Scientist: The target is a bacterial CobQ/CobB/MinD/ParA nucleotide binding domain-containing protein, with this sequence: MQSARVTIFAGHYGSGKTSVAVNYALWLKKSHKKVTIADLDIVNPYFRTKDSAQVLKRSGIKLISSDYANSNVDIPAVPGEINAIFDERDAYAVIDVGGDDRGAYALGRYYEQLHRTDAAAYIVVNMYRPLSRDAEATIKIKYEIEAAARIKFSGIINNSNLGNATTASDVMNSLPYAEQISERTGLPIVMTTVQRSLAAELASNIQNIFPIDLEEYEWQK

The starting binder is a nanobody: EVQLVESGGGLVQPGGSLRLSCAASGVTFSDYAMGWFRQAPGKGREFVATHYIYNGRSRTNYADSVKGRFTISRDNAGNSVYLQMNSLRAEDTAVYYCLFMPDIAALVSSNNRYWGQGTQVTVSS

Predicted starting complex, target first:
Amino acid sequence: MQSARVTIFAGHYGSGKTSVAVNYALWLKKSHKKVTIADLDIVNPYFRTKDSAQVLKRSGIKLISSDYANSNVDIPAVPGEINAIFDERDAYAVIDVGGDDRGAYALGRYYEQLHRTDAAAYIVVNMYRPLSRDAEATIKIKYEIEAAARIKFSGIINNSNLGNATTASDVMNSLPYAEQISERTGLPIVMTTVQRSLAAELASNIQNIFPIDLEEYEWQK
Amino acid sequence: EVQLVESGGGLVQPGGSLRLSCAASGVTFSDYAMGWFRQAPGKGREFVATHYIYNGRSRTNYADSVKGRFTISRDNAGNSVYLQMNSLRAEDTAVYYCLFMPDIAALVSSNNRYWGQGTQVTVSS
């Protein structure tokens, strides 16, 4: 899979989209000199951004955050810094879109810029979260985000996990759920994220594995 | 081109031991995984053991069916992985395949994992 210059991760709250976005930005940084991550998760920006900000800073990844702006800034008017994402053609960017419609509407204001840019959007799904538990609920969320953000998803990221308690069987049990979403939407399953300790164990069963570290930016070692 | 050479299979009585070796060539190892899978006749490929290195840290994982009996290890140069199989049972009879994943830091497609040709282990009196 070849990376777009701008990659958007979206999904319902609790889907793990922020963890996927951070791990993807770290992966991009191994191959690209300039990487920016923009945090449009309006509901919980402090919880995830602060821990991840230290990891990102040590890795040389620029962070644009809604809580970077003062408390009086309108959340849909994320600072002008986000326009640099679309203007800096030598930089790669990851956009983390919140799971509520306010974060999606904020991104929708950049419709024209997105359509001029080499960009791809992925829906992050997690069978083990109550709000996206089955394929029908996830498909509903997909269309809601597309309408609000004025984007079209290019693929699905199956991030089905139970955190550190995740077993290989848990990942395998999520595959029919992801395939059902793929069939119903016509979107390819672009990657299956797994905790790194499980990647080799699943190698005979899963094609596009994306190994991630679920605890690295939540807990400093 | 990545090449895997497996050895050490054979016929052994129940309770016996064997040591499997898998040597990898043609690649540089930094963040990688190696491991063993097995396939009994008429069955799917089953996970046995893995060893991986990421950011200078290493970990091993074992299938429940082999914990305490099998030990995965590698040489210090990182070019070979071994599977020490002790207290062998009839149900351990299978073709054992070496797995090599040369870059577990990045997205792993089916094209970034390599399998050996397999070595037969037969546990029979």

How does it sit?

Colleague: Every structure and binding effect here is a computational prediction, not a measurement. Numbering runs sequentially along each chain, without an antibody scheme. The binder's CDR2 and framework cover the target's helical stretch from R196 to E201. CDR3 lies along the target's strand around I209, reaching its M1, W27 and M191 and the loop from A203 to Q207.

Scientist: The first step is L99I, in the binder's CDR3. Is it predicted to be worth pursuing for binding?

Colleague: Not for binding; the prediction is essentially unchanged. Leucine rests against the target's A200 and A203, while isoleucine only grazes A203. That loss appears tolerable in this design, but the starting sequence remains the working design.

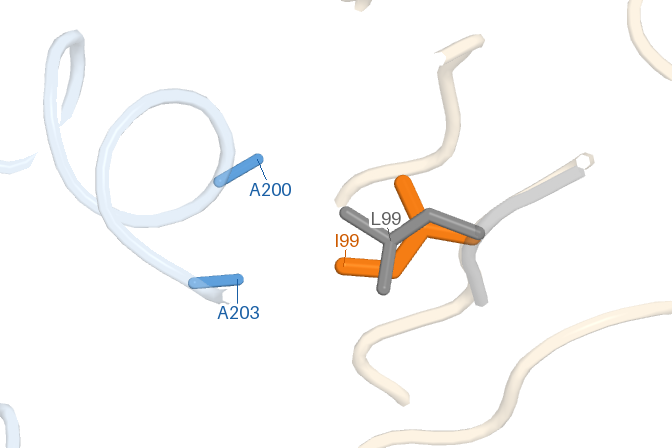
L99I beside the target's A200 and A203, with the old side chain gray, the new one orange and target residues blue. The close-ups each come from a single predicted structure, whose polar contacts are dashed; some don't hold up in repeat predictions, and the text doesn't count them.

Scientist: With Y54L in CDR2, is the binder expected to hold more tightly than the working design?

Colleague: No, far less tightly in the prediction. Tyrosine lies against the target's R196 and hydrogen-bonds to it. Leucine has neither the ring nor the hydroxyl, which may explain the loss, though the variant has no reliable pose to inspect. Y54 stays.

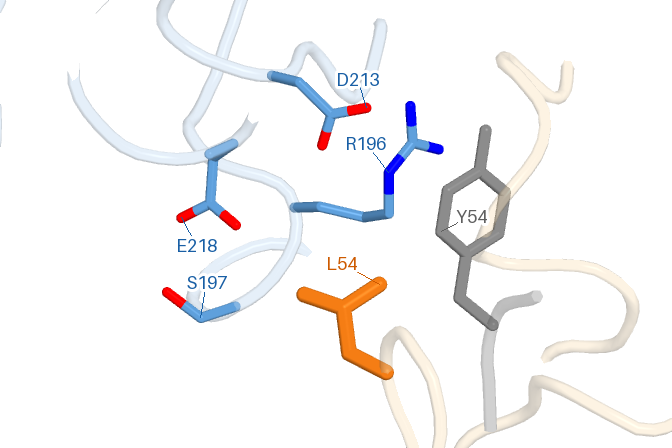
Y54L with the target's R196, S197, D213 and E218.

Scientist: Is S110V, in CDR3, predicted to be the better binder?

Colleague: Yes, predicted better. Serine hardly reaches the target's Q207, whereas valine packs against it and forms a backbone-to-backbone hydrogen bond with it. Valine favors extended backbones, so it plausibly helps CDR3 line up with the target chain. S110V joins the working design.

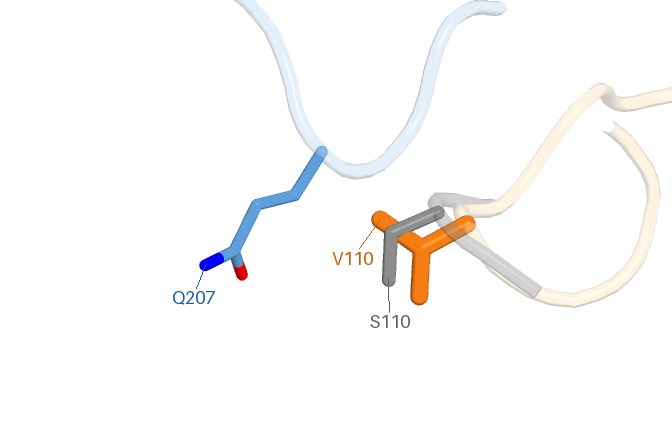
S110V beside the target's Q207.

Scientist: Is predicted binding preserved, improved or reduced after R57K in CDR2?

Colleague: Reduced. Both residues are positively charged and neither holds a steady contact with the target, so the contacts don't explain it. R57 stays.

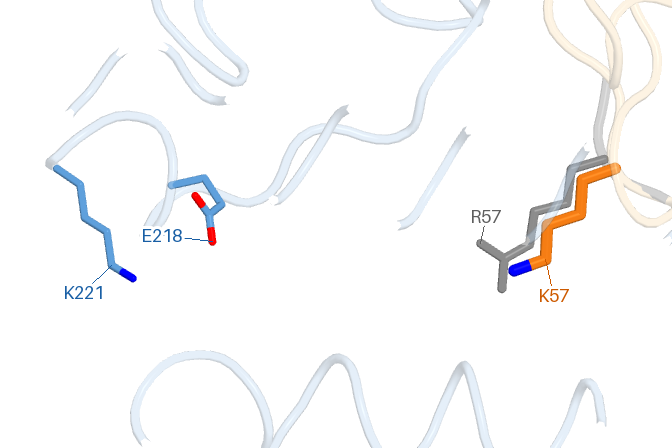
R57K with the target's E218 and K221.

Scientist: Does V108A, in CDR3, make the modelled binder stickier?

Colleague: No, it is predicted to be much less sticky. Alanine keeps valine's backbone hydrogen bond with the target's I209 but loses the packing on P211. Elsewhere, the binder's L107 leaves the target's N208, its D31 gains a salt bridge with K30, and its R113 packs on Q207 and I209. Those gains apparently can't replace valine's nonpolar bulk, and V108 stays.

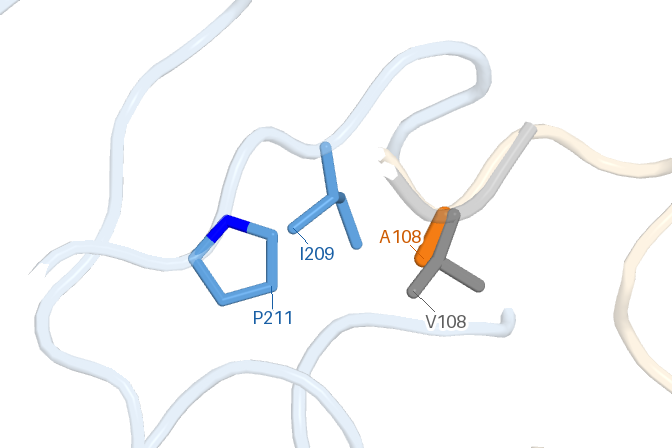
V108A beside the target's I209 and P211.

Scientist: Would V108P be expected to bind weaker than the working design, or stronger?

Colleague: Weaker, most likely. Proline has no backbone NH to donate, and it trades the target's I209 and P211 for M191 and N208. The binder's V110 loses its backbone bond to Q207, and its L107 leaves M1 and N208. The loop seems to slip out of alignment, despite new contacts from the binder's D31, Y52 and S109. Valine stays.

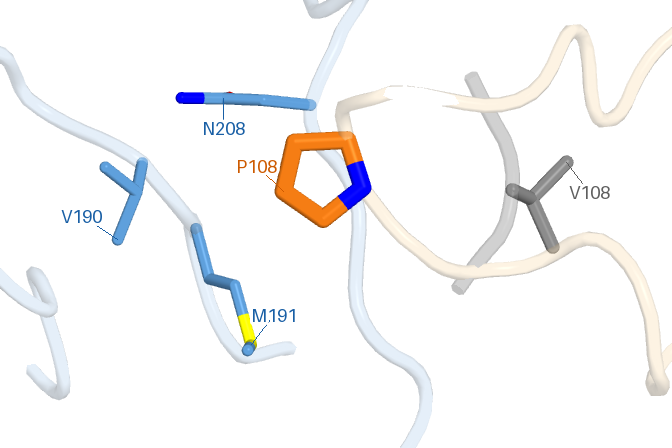
V108P with the target's V190, M191 and N208, the old binder laid onto the new pose.

Scientist: Do the predictions make R113K, in CDR3, worth pursuing for binding?

Colleague: No, predicted binding is far worse. Arginine hydrogen-bonds to the backbone of the target's A203, I206 and Q207 and leans on A203. Lysine keeps the charge, but its single amino group probably can't span that loop as arginine's broad guanidinium does. Its own pose is too uncertain to say more. R113 stays.

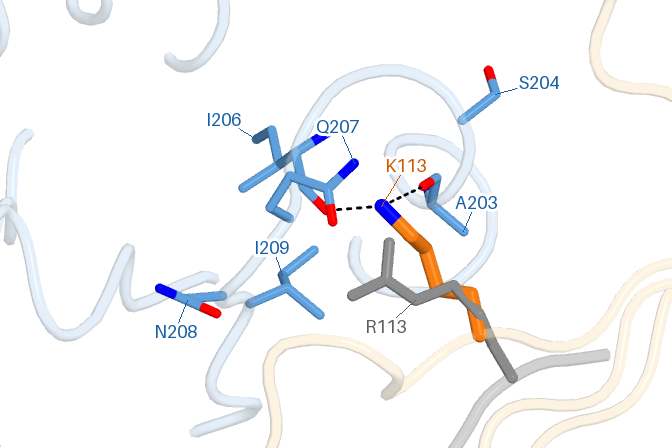
R113K with the target's A203, S204 and I206 through I209.

Scientist: Does N55Y, in CDR2, give tighter modelled binding than the working design?

Colleague: No, the prediction is far weaker, with no dependable pose. Asparagine has no lasting target contact to lose, so the contacts offer no reason. A bulky ring might disturb the loop beside the binder's Y54, but that is a guess. N55 stays.

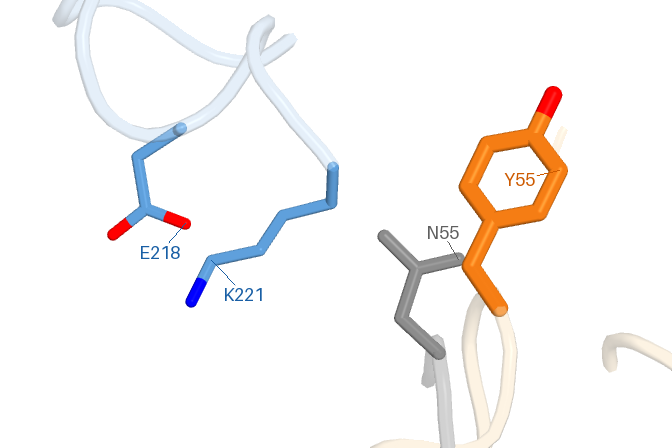
N55Y with the target's E218 and K221.

Scientist: L99I comes up again, now alongside V110. Is it predicted to be the better binder here?

Colleague: No, predicted far worse. Leucine still sits against the target's A200 and A203, but the isoleucine variant can't be placed with confidence. The same substitution is neutral in the starting design, so its effect may depend on the rest of CDR3, though the contacts don't show how. L99 stays.

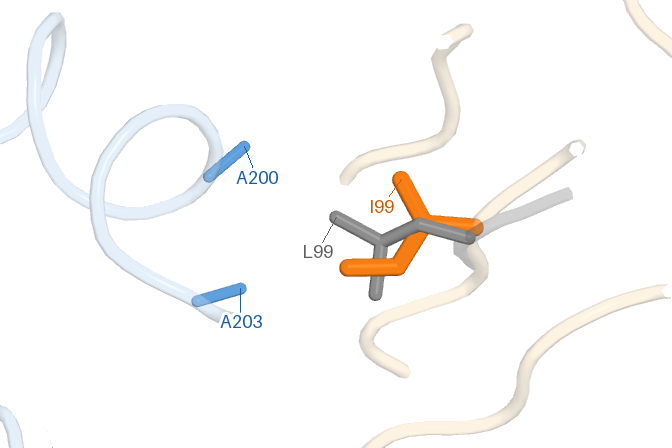
L99I beside the target's A200 and A203.

Scientist: After Y52S in CDR2, is computed binding preserved, improved or reduced?

Colleague: Improved. Tyrosine presses on the target's S197, which serine only brushes. Meanwhile the binder's M101 gains packing on the target's A203, and the backbone of its A105 hydrogen-bonds to K30. Removing the ring may let CDR3 settle more closely. Y52S is carried forward with S110V.

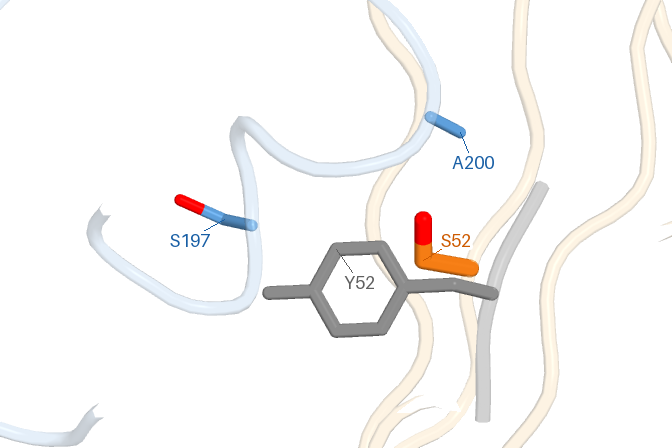
Y52S beside the target's S197 and A200.

Scientist: At the same position, is S52P expected to make the binder stickier?

Colleague: No, far less sticky in the prediction, and no trustworthy pose emerges. Serine has only a glancing contact with the target's S197 to lose. Proline restricts the backbone and removes its NH, so it may distort CDR2 in a way that neither serine nor tyrosine does. S52 stays.

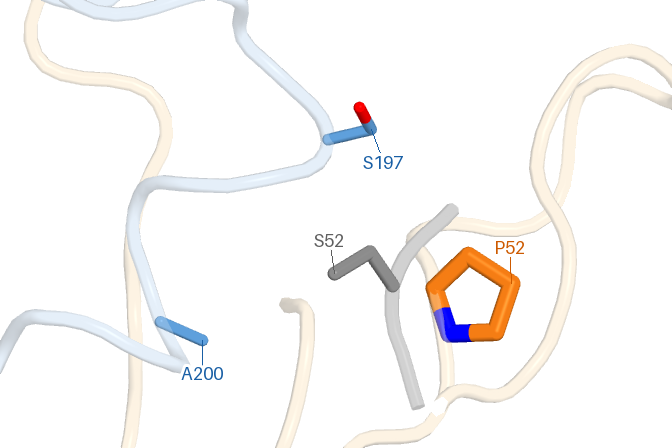
S52P with the target's S197 and A200, the variant laid onto the earlier design's pose.

Scientist: Would S109P, in CDR3, be predicted to bind weaker or stronger?

Colleague: Much weaker, most likely. Serine skims the target's Q207 and N208, proline only N208. The binder's M101 leaves A203, its A105 loses the bond to K30, and its L107 leaves N208. New contacts, including a salt bridge from the binder's D103 to K30, don't compensate. Proline probably bends the stretch that runs along the target's strand, and S109 stays.

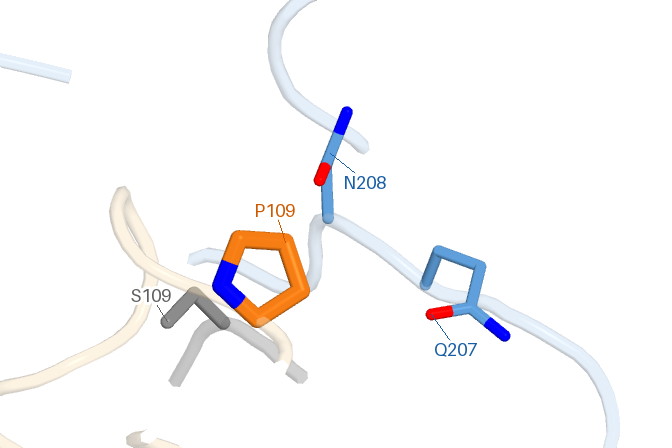
S109P beside the target's Q207 and N208.

Scientist: Is A105S, also in CDR3, worth pursuing for predicted binding?

Colleague: Yes, it is predicted to bind better. Alanine hydrogen-bonds to the target's K30 through its backbone, whereas serine does so through its side chain. A small hydroxyl plausibly reaches the lysine without displacing the loop. A105S enters the working design.

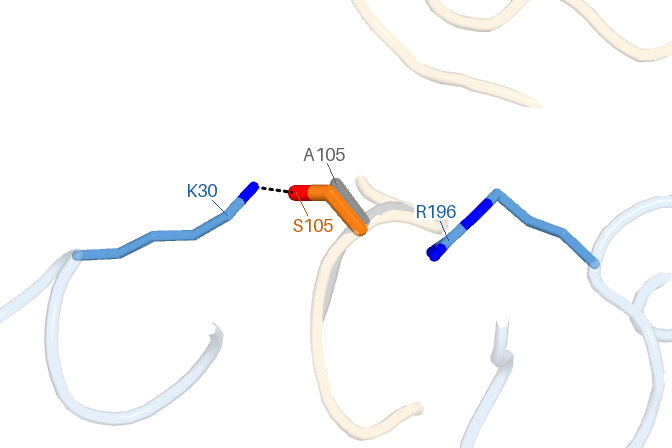
A105S with the target's K30 and R196.

Scientist: Is S105E expected to bind more tightly than the working design?

Colleague: No, far less tightly by prediction. Glutamate turns the hydrogen bond with the target's K30 into a salt bridge, and the binder's V108 gains contact with W27. But the binder's L107 leaves N208 and F210, and its M101 leaves A203. The longer, charged side chain seems to reach K30 at the expense of neighboring packing. S105 stays.

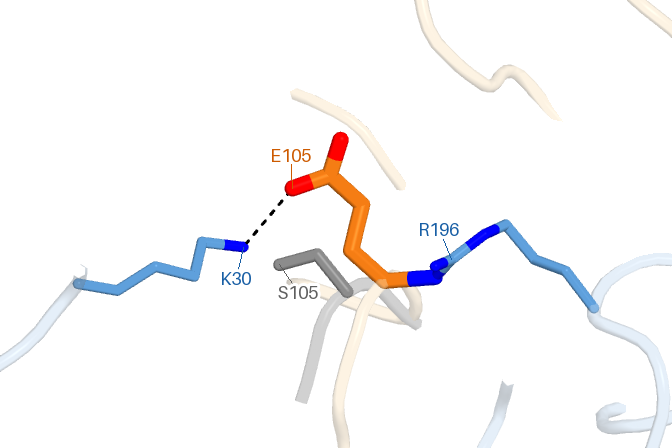
S105E with the target's K30 and R196.

Scientist: Is V108G, in CDR3, predicted to be the better binder?

Colleague: No, predicted worse. Glycine loses both the backbone bond with the target's I209 and the packing on P211. The binder's M101, S105 and L107 also lose contacts, while its R113 gains packing on A203. Like alanine and proline, glycine gives up P211, which suggests that contact matters, though it doesn't explain why alanine costs most. V108 stays.

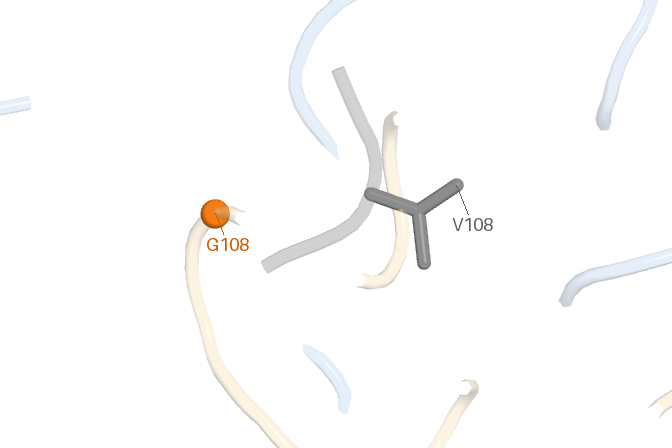
V108G, the old binder laid onto the new pose, with no target residue close enough to be drawn.

Scientist: Which design is best overall?

Colleague: The one carrying Y52S, A105S and S110V, predicted to bind far better than the start, with a confidently modelled interface. Its sequence is: EVQLVESGGGLVQPGGSLRLSCAASGVTFSDYAMGWFRQAPGKGREFVATHSIYNGRSRTNYADSVKGRFTISRDNAGNSVYLQMNSLRAEDTAVYYCLFMPDISALVSVNNRYWGQGTQVTVSS

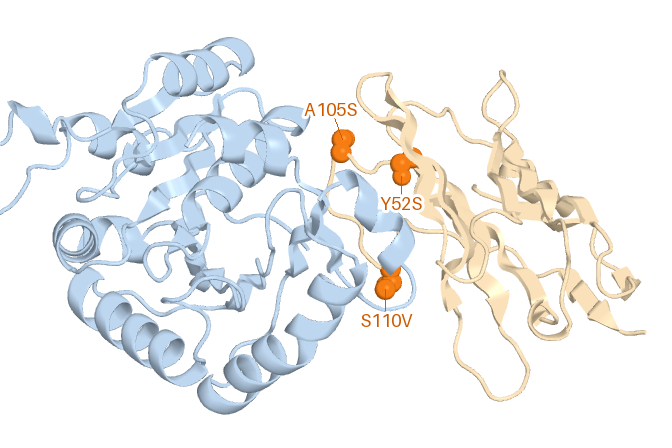
The whole final complex, with the target pale blue, the binder pale orange and side chains that differ from the start as orange spheres.

Scientist: What does this target want from a binder?

Colleague: The predictions favor a CDR3 that pairs its backbone with the target's I209 and Q207, using valines at binder positions 108 and 110 to pack on P211 and Q207. They favor arginine at 113 for the target's loop backbone, tyrosine at 54 against R196, and serines at 52, facing S197, and 105, facing K30. The binder's L99 and M101 cover the target's alanines around A200, and its L107 lies among M1, W27, M191 and F210, although M101 and L107 are never varied.

They disfavor proline at binder positions 52, 108 and 109, a smaller side chain at 108, tyrosine at 55, and glutamate at 105, whose salt bridge comes with lost packing. Even conservative substitutions need care: lysine at 57 or 113 lowers predicted binding, as does isoleucine at 99 once V110 is present.